The nanobody covered a surface made largely of loops on its target, a nitrate reductase from Pseudomonadota (possibly a single domain of it). Exposed nonpolar side chains lay there beside a polar stretch near the C terminus. All structures and outcomes described here were computed, and no affinity was measured.

Target sequence: MLKTTSRNAGKIEAVRQIKDWTRERFGLDDEVPVMVAEVACGLPGCPPIETIVTFWTAPETRHAFKAFKPATDVTVDDLPPSWMKNAIISDRDDLSCC

Starting nanobody: QVQLVEYGGGSVQAGGYLRLSCVASGSNVIISYAGWYRQAPGKERELVASISSGGNTYYADSVKGRFTISRDNAKNTVYLQMNSLKPEDTAVYYCAAFIYSGGNKVYWGQGTQVTVSS

Backbone model:
Amino acid sequence: MLKTTSRNAGKIEAVRQIKDWTRERFGLDDEVPVMVAEVACGLPGCPPIETIVTFWTAPETRHAFKAFKPATDVTVDDLPPSWMKNAIISDRDDLSCC
Amino acid sequence: QVQLVEYGGGSVQAGGYLRLSCVASGSNVIISYAGWYRQAPGKERELVASISSGGNTYYADSVKGRFTISRDNAKNTVYLQMNSLKPEDTAVYYCAAFIYSGGNKVYWGQGTQVTVSS
Repeated sequence: MLKTTSRNAGKIEAVRQIKDWTRERFGLDDEVPVMVAEVACGLPGCPPIETIVTFWTAPETRHAFKAFKPATDVTVDDLPPSWMKNAIISDRDDLSCC
Repeated sequence: QVQLVEYGGGSVQAGGYLRLSCVASGSNVIISYAGWYRQAPGKERELVASISSGGNTYYADSVKGRFTISRDNAKNTVYLQMNSLKPEDTAVYYCAAFIYSGGNKVYWGQGTQVTVSS
């Protein structure tokens, strides 16, 4: 039992790291909500797991980006460059994966 | 090797239209986000429109209602339909995309000139 949490601990640490990278890349204060979630994708030709990162720079200004891999495989290079911050504004989730 | 190539630029009179396309080459690529940027002489490059992998779009205020971005995932192609063109739309238009192929990376096209004369 205590070893079933080691997979969760690895994912928890990966999520924390992705949040830290996101705050650094886009100049976000600690007060900015950043969410990280894994989403399964069953579509042919798509990676089976996507990691979606969402943050709000204002109550009505939602940004989102994807890495097409599990959170534990995400690297800092999977993040959009800082100059794409406005390009990733999205007021809703994508309707489909990949 | 992933490359982006733009097509469709040219010269038109004010009130005219053009359709730009941006084709991503390569196998097993997913365009996560794509955008059209433009740069007029002496000005900074600016985002014109963008589209996500799931089809969410964003437009600069200066082009809303006149420009439409769309994508065809089967052809790895992103389009910009430009209607009601104005001289102020004159610029080099660049396709940029954040493309997944084992990891995410930014790619730029070489740019295509759009000239709108009065």

Residues are numbered sequentially along each chain, without antibody conventions. Each mutant was built on the current lead, initially the starting nanobody, and compared with it.

## Mutant 1: positions 52 and 58

With S to L at position 52 and Y to H at position 58, both in CDR2, the binder was predicted to outbind the starting design. Binder S52 had hydrogen-bonded to target D94, whereas leucine lay against target I88. Binder Y58 had only grazed target N86, whereas histidine rested on target I89. Binder Y33 also shifted toward target M84, losing its bond to the target A64 backbone. Better coverage of the isoleucines may explain the gain, though neither substitution was tested alone. Both were carried forward.

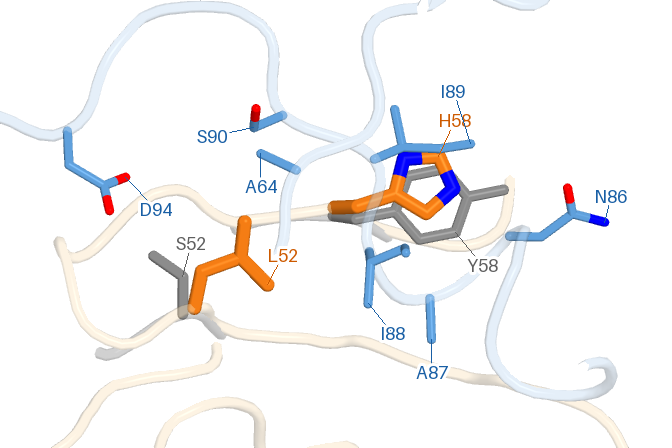
S to L at position 52 and Y to H at position 58 near target I88, I89 and D94, with old side chains gray, new ones orange and target residues blue. The close-ups each come from a single predicted structure, whose polar contacts are dashed; the discussion ignores those that don't recur across predictions.

## Mutant 2: position 30

The binder with I to T at position 30, in CDR1, was a far weaker predicted hit than the current lead. Isoleucine had nestled against target P47, F68 and C98, and the mutant could not be placed reliably. Threonine is smaller and bears a hydroxyl, which probably suited this nonpolar cluster poorly.

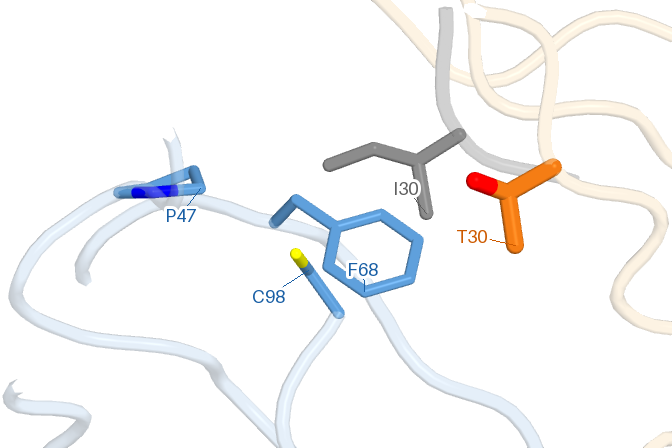
I to T at position 30, with target P47, F68 and C98.

## Mutant 3: positions 33, 56 and 98

The mutant combining Y to L at position 33, N to S at position 56 and F to W at position 98 looked like an improvement in the predictions. In CDR1, leucine reached target P80, M84 and I88, where tyrosine had met M84 and A87. In CDR3, tryptophan kept the phenylalanine's contacts with target D78, L79, P80 and M84 and added P81. In CDR2, serine hydrogen-bonded to target S90 but gave up the asparagine's bond to target D94.

Binder N104 also lost its hydrogen bonds to target K66 and D78. A closer nonpolar fit may have outweighed these losses, but this mutant could not apportion the credit. It became the current lead.

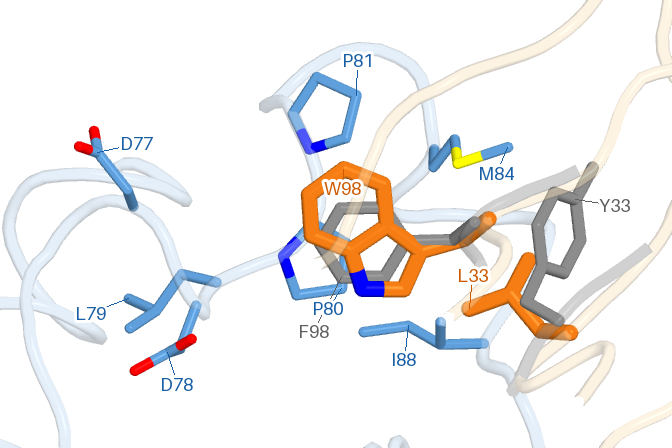
F to W at position 98 and Y to L at position 33, with target L79, P80, P81, M84 and I88.

## Mutant 4: position 100

With Y to V at position 100, in CDR3, the binder was expected to fall far short of the current lead. Valine still touched target F68, as tyrosine had, while binder W98 lost contact with target D78. A short, branched side chain presumably covered less of the phenylalanine than an aromatic ring could.

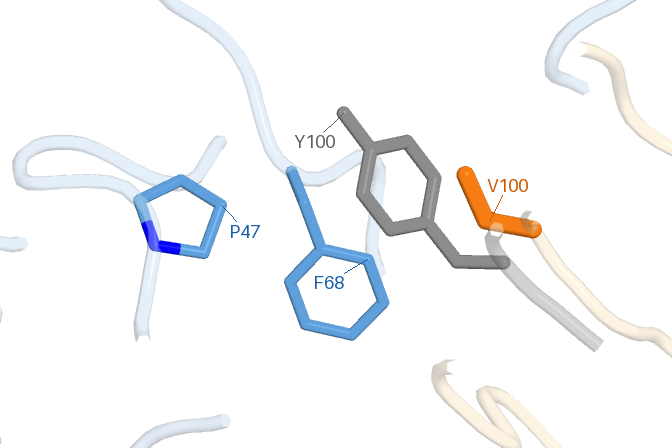
Y to V at position 100, with target P47 and F68.

## Mutant 5: position 104

N to F at position 104, in CDR3, gave a stronger predicted hit than the current lead. The asparagine by now only brushed target D78. Phenylalanine lay against both D78 and target F68, although binder W98 lost its own D78 contact. The gain probably came from setting another ring against F68 at a position that had been contributing little. This mutant became the current lead.

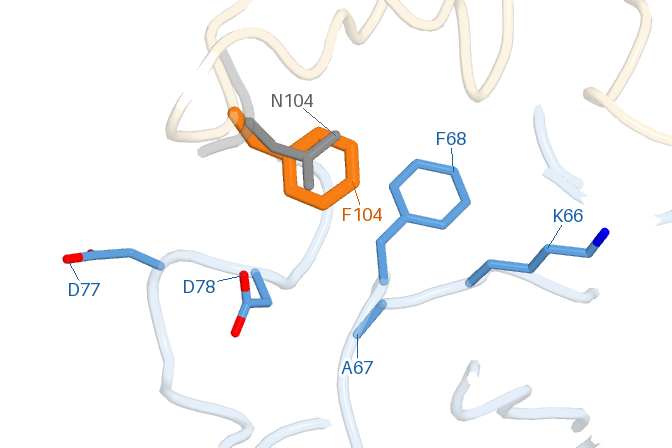
N to F at position 104, with target F68 and D78.

## Mutant 6: positions 33 and 52

The mutant with L to P at position 33 and L to T at position 52 looked like a large step backward in the modelling. Both leucines had touched target I88, and no dependable complex emerged without them. Proline constrains the backbone and threonine offers less nonpolar surface, so either could have been responsible.

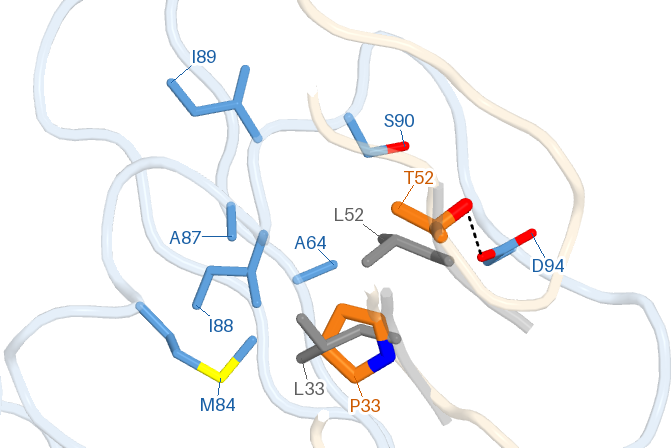
L to P at position 33 and L to T at position 52, with target M84 and I88.

## Mutant 7: position 33

With L to Y at position 33, restoring the original residue, the binder was predicted to underperform the current lead by a wide margin. Tyrosine met target M84 and A87 but missed P80 and I88. Binder S32 also left target F68, and binder S56 lost a bond it had been making to the target R92 backbone. This isolated reversal supported leucine here, perhaps because a rigid ring fitted poorly and displaced its neighbors.

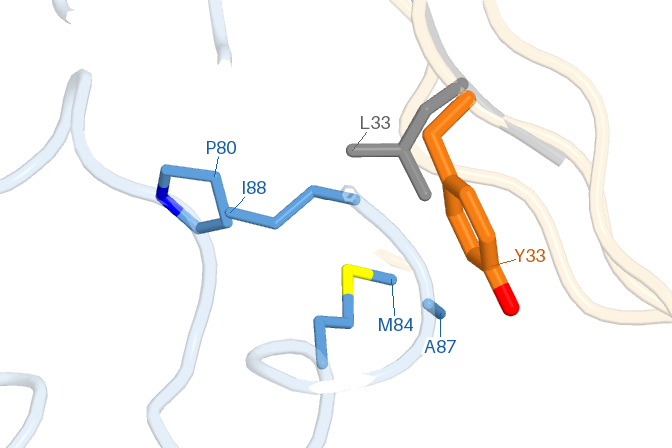
L to Y at position 33, with target P80, M84, A87 and I88.

## Mutant 8: positions 56 and 97

The binder with S to T at position 56 and A to Y at position 97 was computed to be a much weaker hit. Threonine stayed against target S90, but exchanged the serine's hydrogen bonds to S90 and the R92 backbone for one to target D94. Tyrosine, in CDR3, only skimmed target M84, as alanine had, and binder L52 lost target I88. Either the altered bonding or the added bulk may have disturbed the fit.

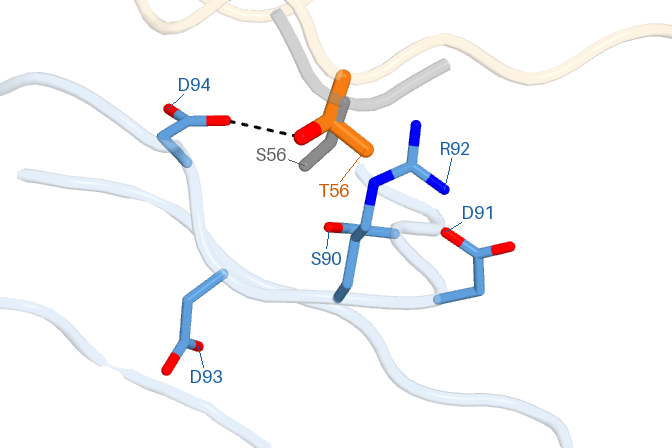
S to T at position 56, with target S90, R92 and D94.

## Mutant 9: positions 32, 33 and 57

The mutant carrying S to I at position 32, L to M at position 33 and T to V at position 57 looked like a major setback in the predictions. In the current lead, binder S32 touched target F68, binder L33 filled the site beside target M84, and binder T57 lay at the fringe near target I89 and D91. The mutant's placement was too uncertain to reveal which substitution mattered.

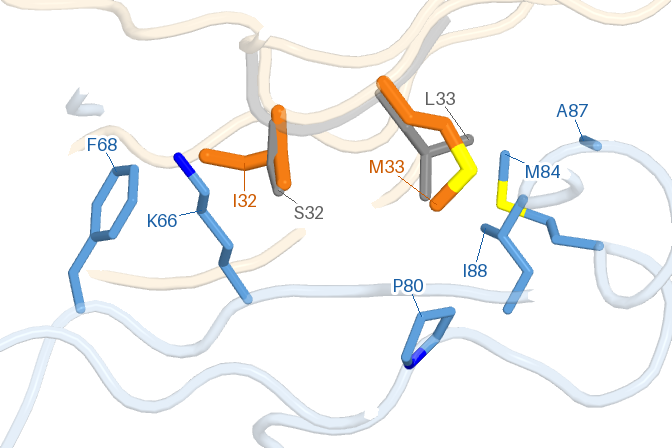
L to M at position 33 and S to I at position 32, with target F68, P80, M84 and I88.

## Mutant 10: positions 32, 33 and 58

With S to N at position 32, L to Y at position 33 and H to Y at position 58, the binder was expected to trail the current lead badly. The replaced residues had contacted target F68, P80, M84, I88 and I89, and no trustworthy arrangement was found for the mutant. Tyrosine at position 33 had already been costly alone and might have sufficed to explain this.

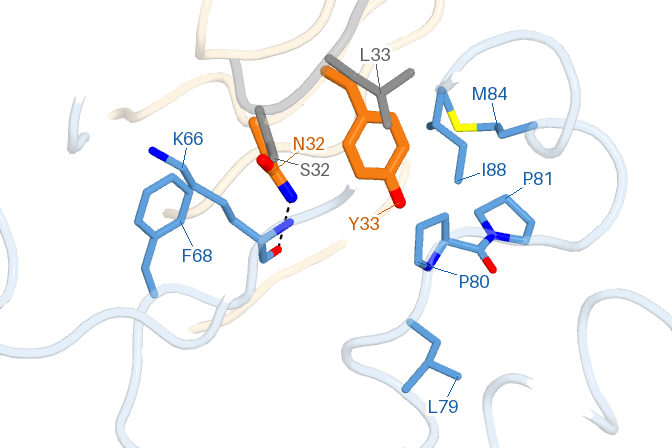
L to Y at position 33 and S to N at position 32, with target F68, P80, M84 and I88.

## Mutant 11: position 58

H to D at position 58 yielded a weaker predicted hit than the current lead. Aspartate touched target I89 just as histidine had, so the contacts did not explain the decline. One possibility is the cost of stripping water from a carboxylate beside a nonpolar side chain.

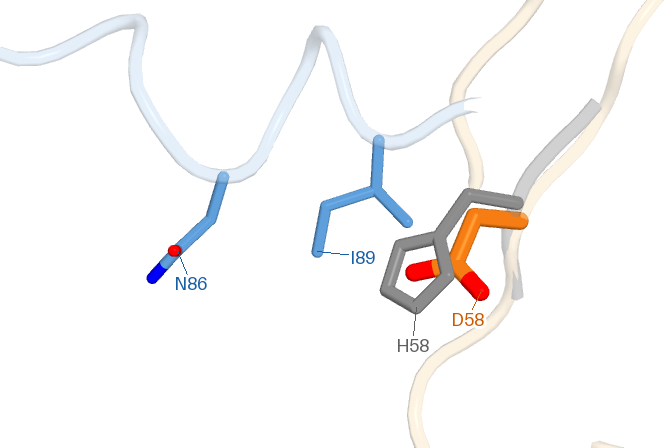
H to D at position 58, with target N86 and I89.

## Mutant 12: positions 32, 56 and 96

The mutant with S to I at position 32, S to R at position 56 and A to F at position 96 appeared far poorer in the modelling. Isoleucine retained target F68. Arginine leaned on target D91, forfeiting the serine's bonds to target S90 and R92. Phenylalanine, in CDR3, pressed against target W83, M84 and A87, where alanine had made little contact. However, binder L33 and L52 both lost target I88, suggesting that the added bulk had unseated existing contacts.

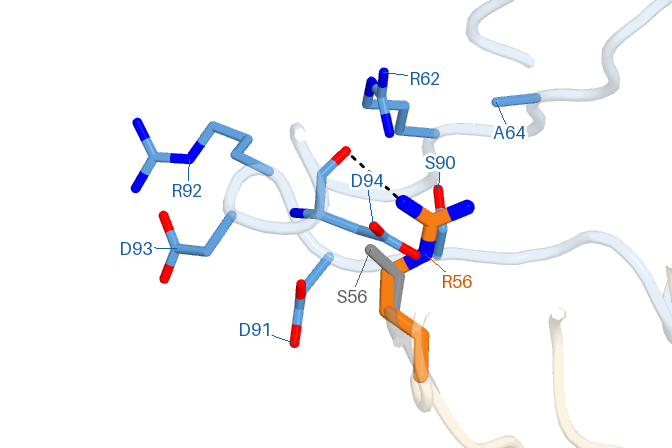
S to R at position 56, with target S90, D91, R92 and D94.

## Mutant 13: positions 52, 53 and 56

With L to T at position 52, S to F at position 53 and S to H at position 56, the binder was predicted to fall well below the current lead. The leucine had covered target I88, and the serines had hydrogen-bonded to target C98, S90 and R92. No convincing complex was obtained. Rings may have crowded this polar edge, but the individual effects could not be separated.

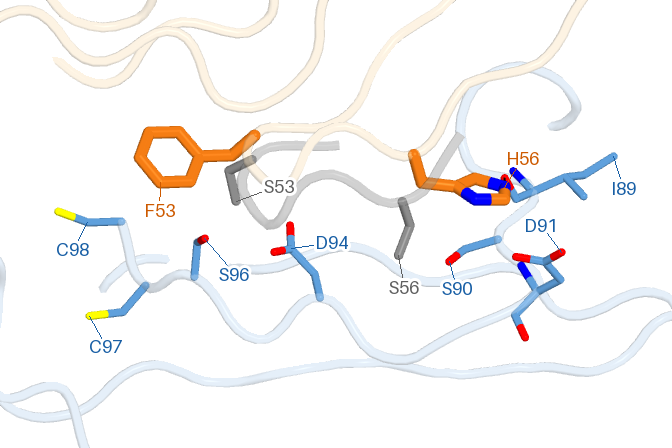
S to H at position 56 and S to F at position 53, with target S90, D94 and C98.

## Mutant 14: position 104

The binder with F to D at position 104 was a far weaker hit by prediction. Phenylalanine had spanned target F68 and D78, whereas aspartate made no lasting contact. Binder W98 regained target D78, evidently without compensating. Loss of the ring probably mattered, and a negative charge near D78 may have added repulsion.

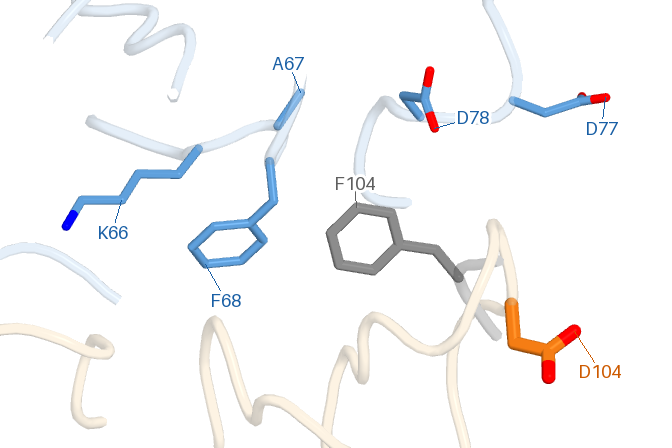
F to D at position 104, with target F68, D77 and D78.

## Mutant 15: position 57

The mutant with T to R at position 57, in CDR2, looked neutral in the predictions. Threonine had scarcely reached target I89 and D91, and arginine brought its positive charge near target R92. Any repulsion was apparently small, perhaps because this edge remained open to water. The substitution was not retained.

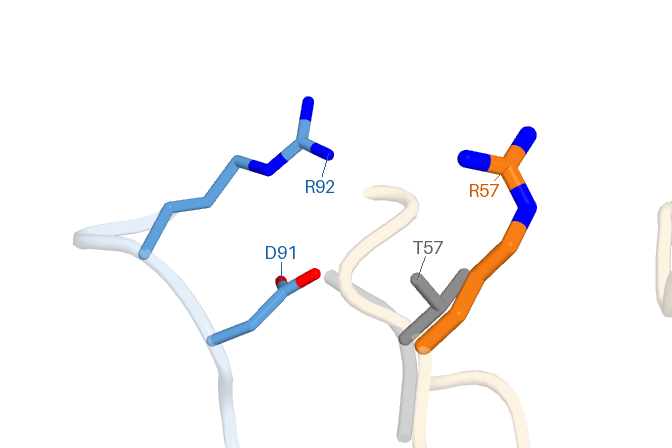
T to R at position 57, with target D91 and R92.

## Mutant 16: position 100

With Y to R at position 100, the binder was expected to underperform the current lead. Arginine kept the contact with target F68, but binder S53 lost its bond to the target C98 backbone. The penalty was milder than valine's in an earlier lead, perhaps because a long side chain with a flat tip partly imitates a ring.

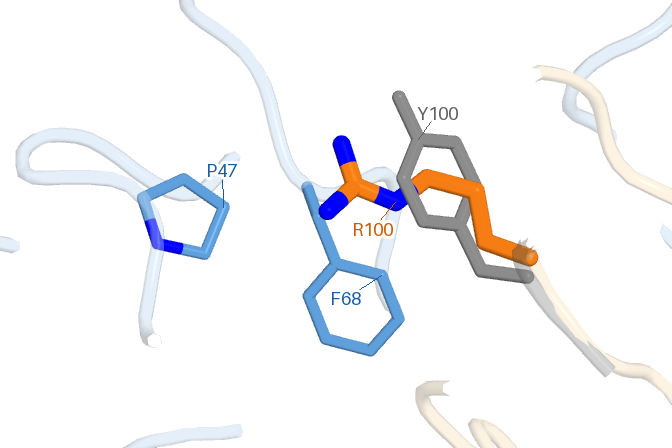
Y to R at position 100, with target P47 and F68.

## Mutant 17: positions 32 and 104

S to T at position 32 together with F to L at position 104 produced a much weaker computed hit. Threonine kept target F68, but leucine touched target A67 and D78 and missed F68. Binder S53 and S56 also lost their bonds to the target backbone. This was consistent with a preference for a ring at position 104, although threonine may have shared the blame.

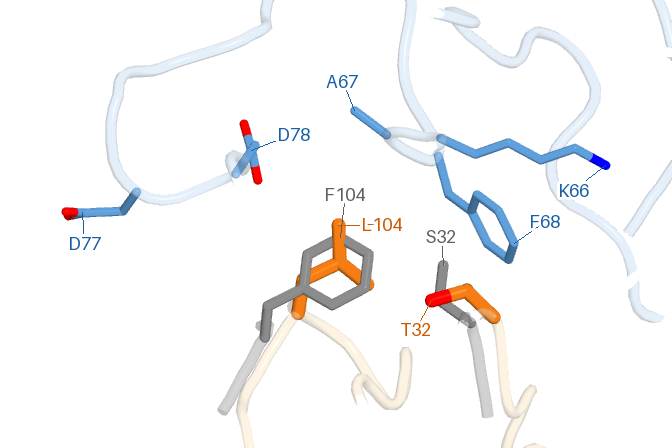
F to L at position 104 and S to T at position 32, with target A67, F68 and D78.

## Mutant 18: positions 33 and 100

The mutant with L to R at position 33 and Y to S at position 100 looked like a steep decline in the predictions, and its position on the target was unresolved. Arginine introduced charge where leucine had met target P80, M84 and I88, while serine removed a ring from target F68. Either could plausibly have undermined the interface.

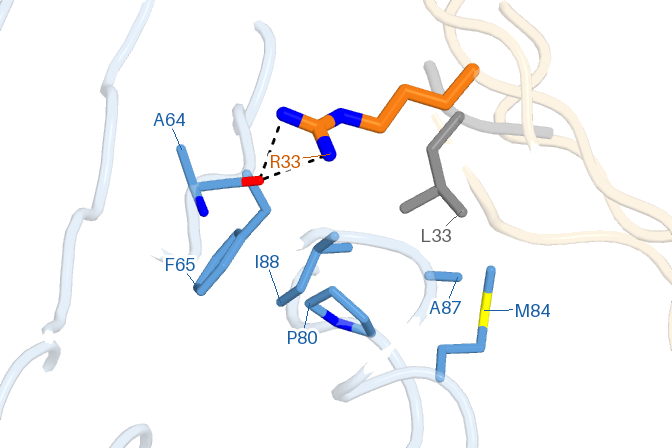
L to R at position 33, with target P80, M84 and I88.

## The resulting design

Mutant 5 was the best overall, with a confidently modelled interface and predicted binding far better than that of the start. Its accumulated substitutions left it with L33, L52, S56, H58, W98 and F104.

Final sequence: QVQLVEYGGGSVQAGGYLRLSCVASGSNVIISLAGWYRQAPGKERELVASILSGGSTHYADSVKGRFTISRDNAKNTVYLQMNSLKPEDTAVYYCAAWIYSGGFKVYWGQGTQVTVSS

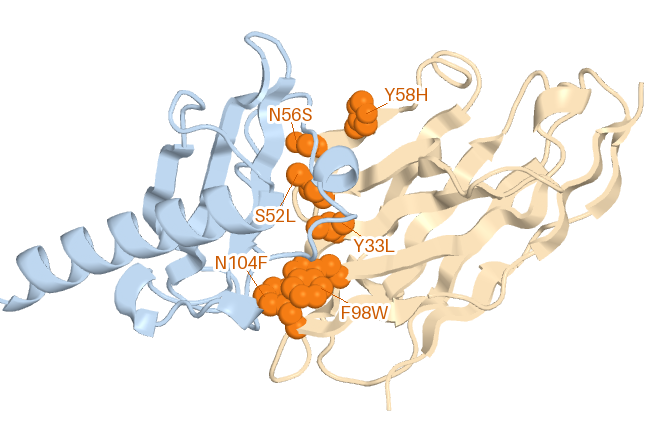
The final complex, with the target pale blue, the binder pale orange and side chains differing from the start as orange spheres.

## What the target wanted from a binder

The predictions favored close nonpolar coverage of two regions. Around target F68, they preferred isoleucine at binder position 30 and aromatic rings at positions 100 and 104. Across target L79 to I89, they preferred leucine at position 33 and histidine over aspartate at position 58. Binder L52 and W98 also served this region, though each arrived with other substitutions. Binder Y37, V106 and W108 covered target W83, and binder L47 and S50 met target A87, but none of these was varied.

At the polar edge, the favored design used small residues, with binder S53, G54 and S56 hydrogen-bonding to target C98, D94, S90 and R92. Position 57 tolerated arginine without benefit.

The predictions argued against threonine at position 30, tyrosine at 33, valine or arginine at 100, and aspartate at 58 or 104. Enlarging positions 32, 53, 56, 96 or 97 of the final design also fared badly, though only in combinations, which left the individual costs uncertain.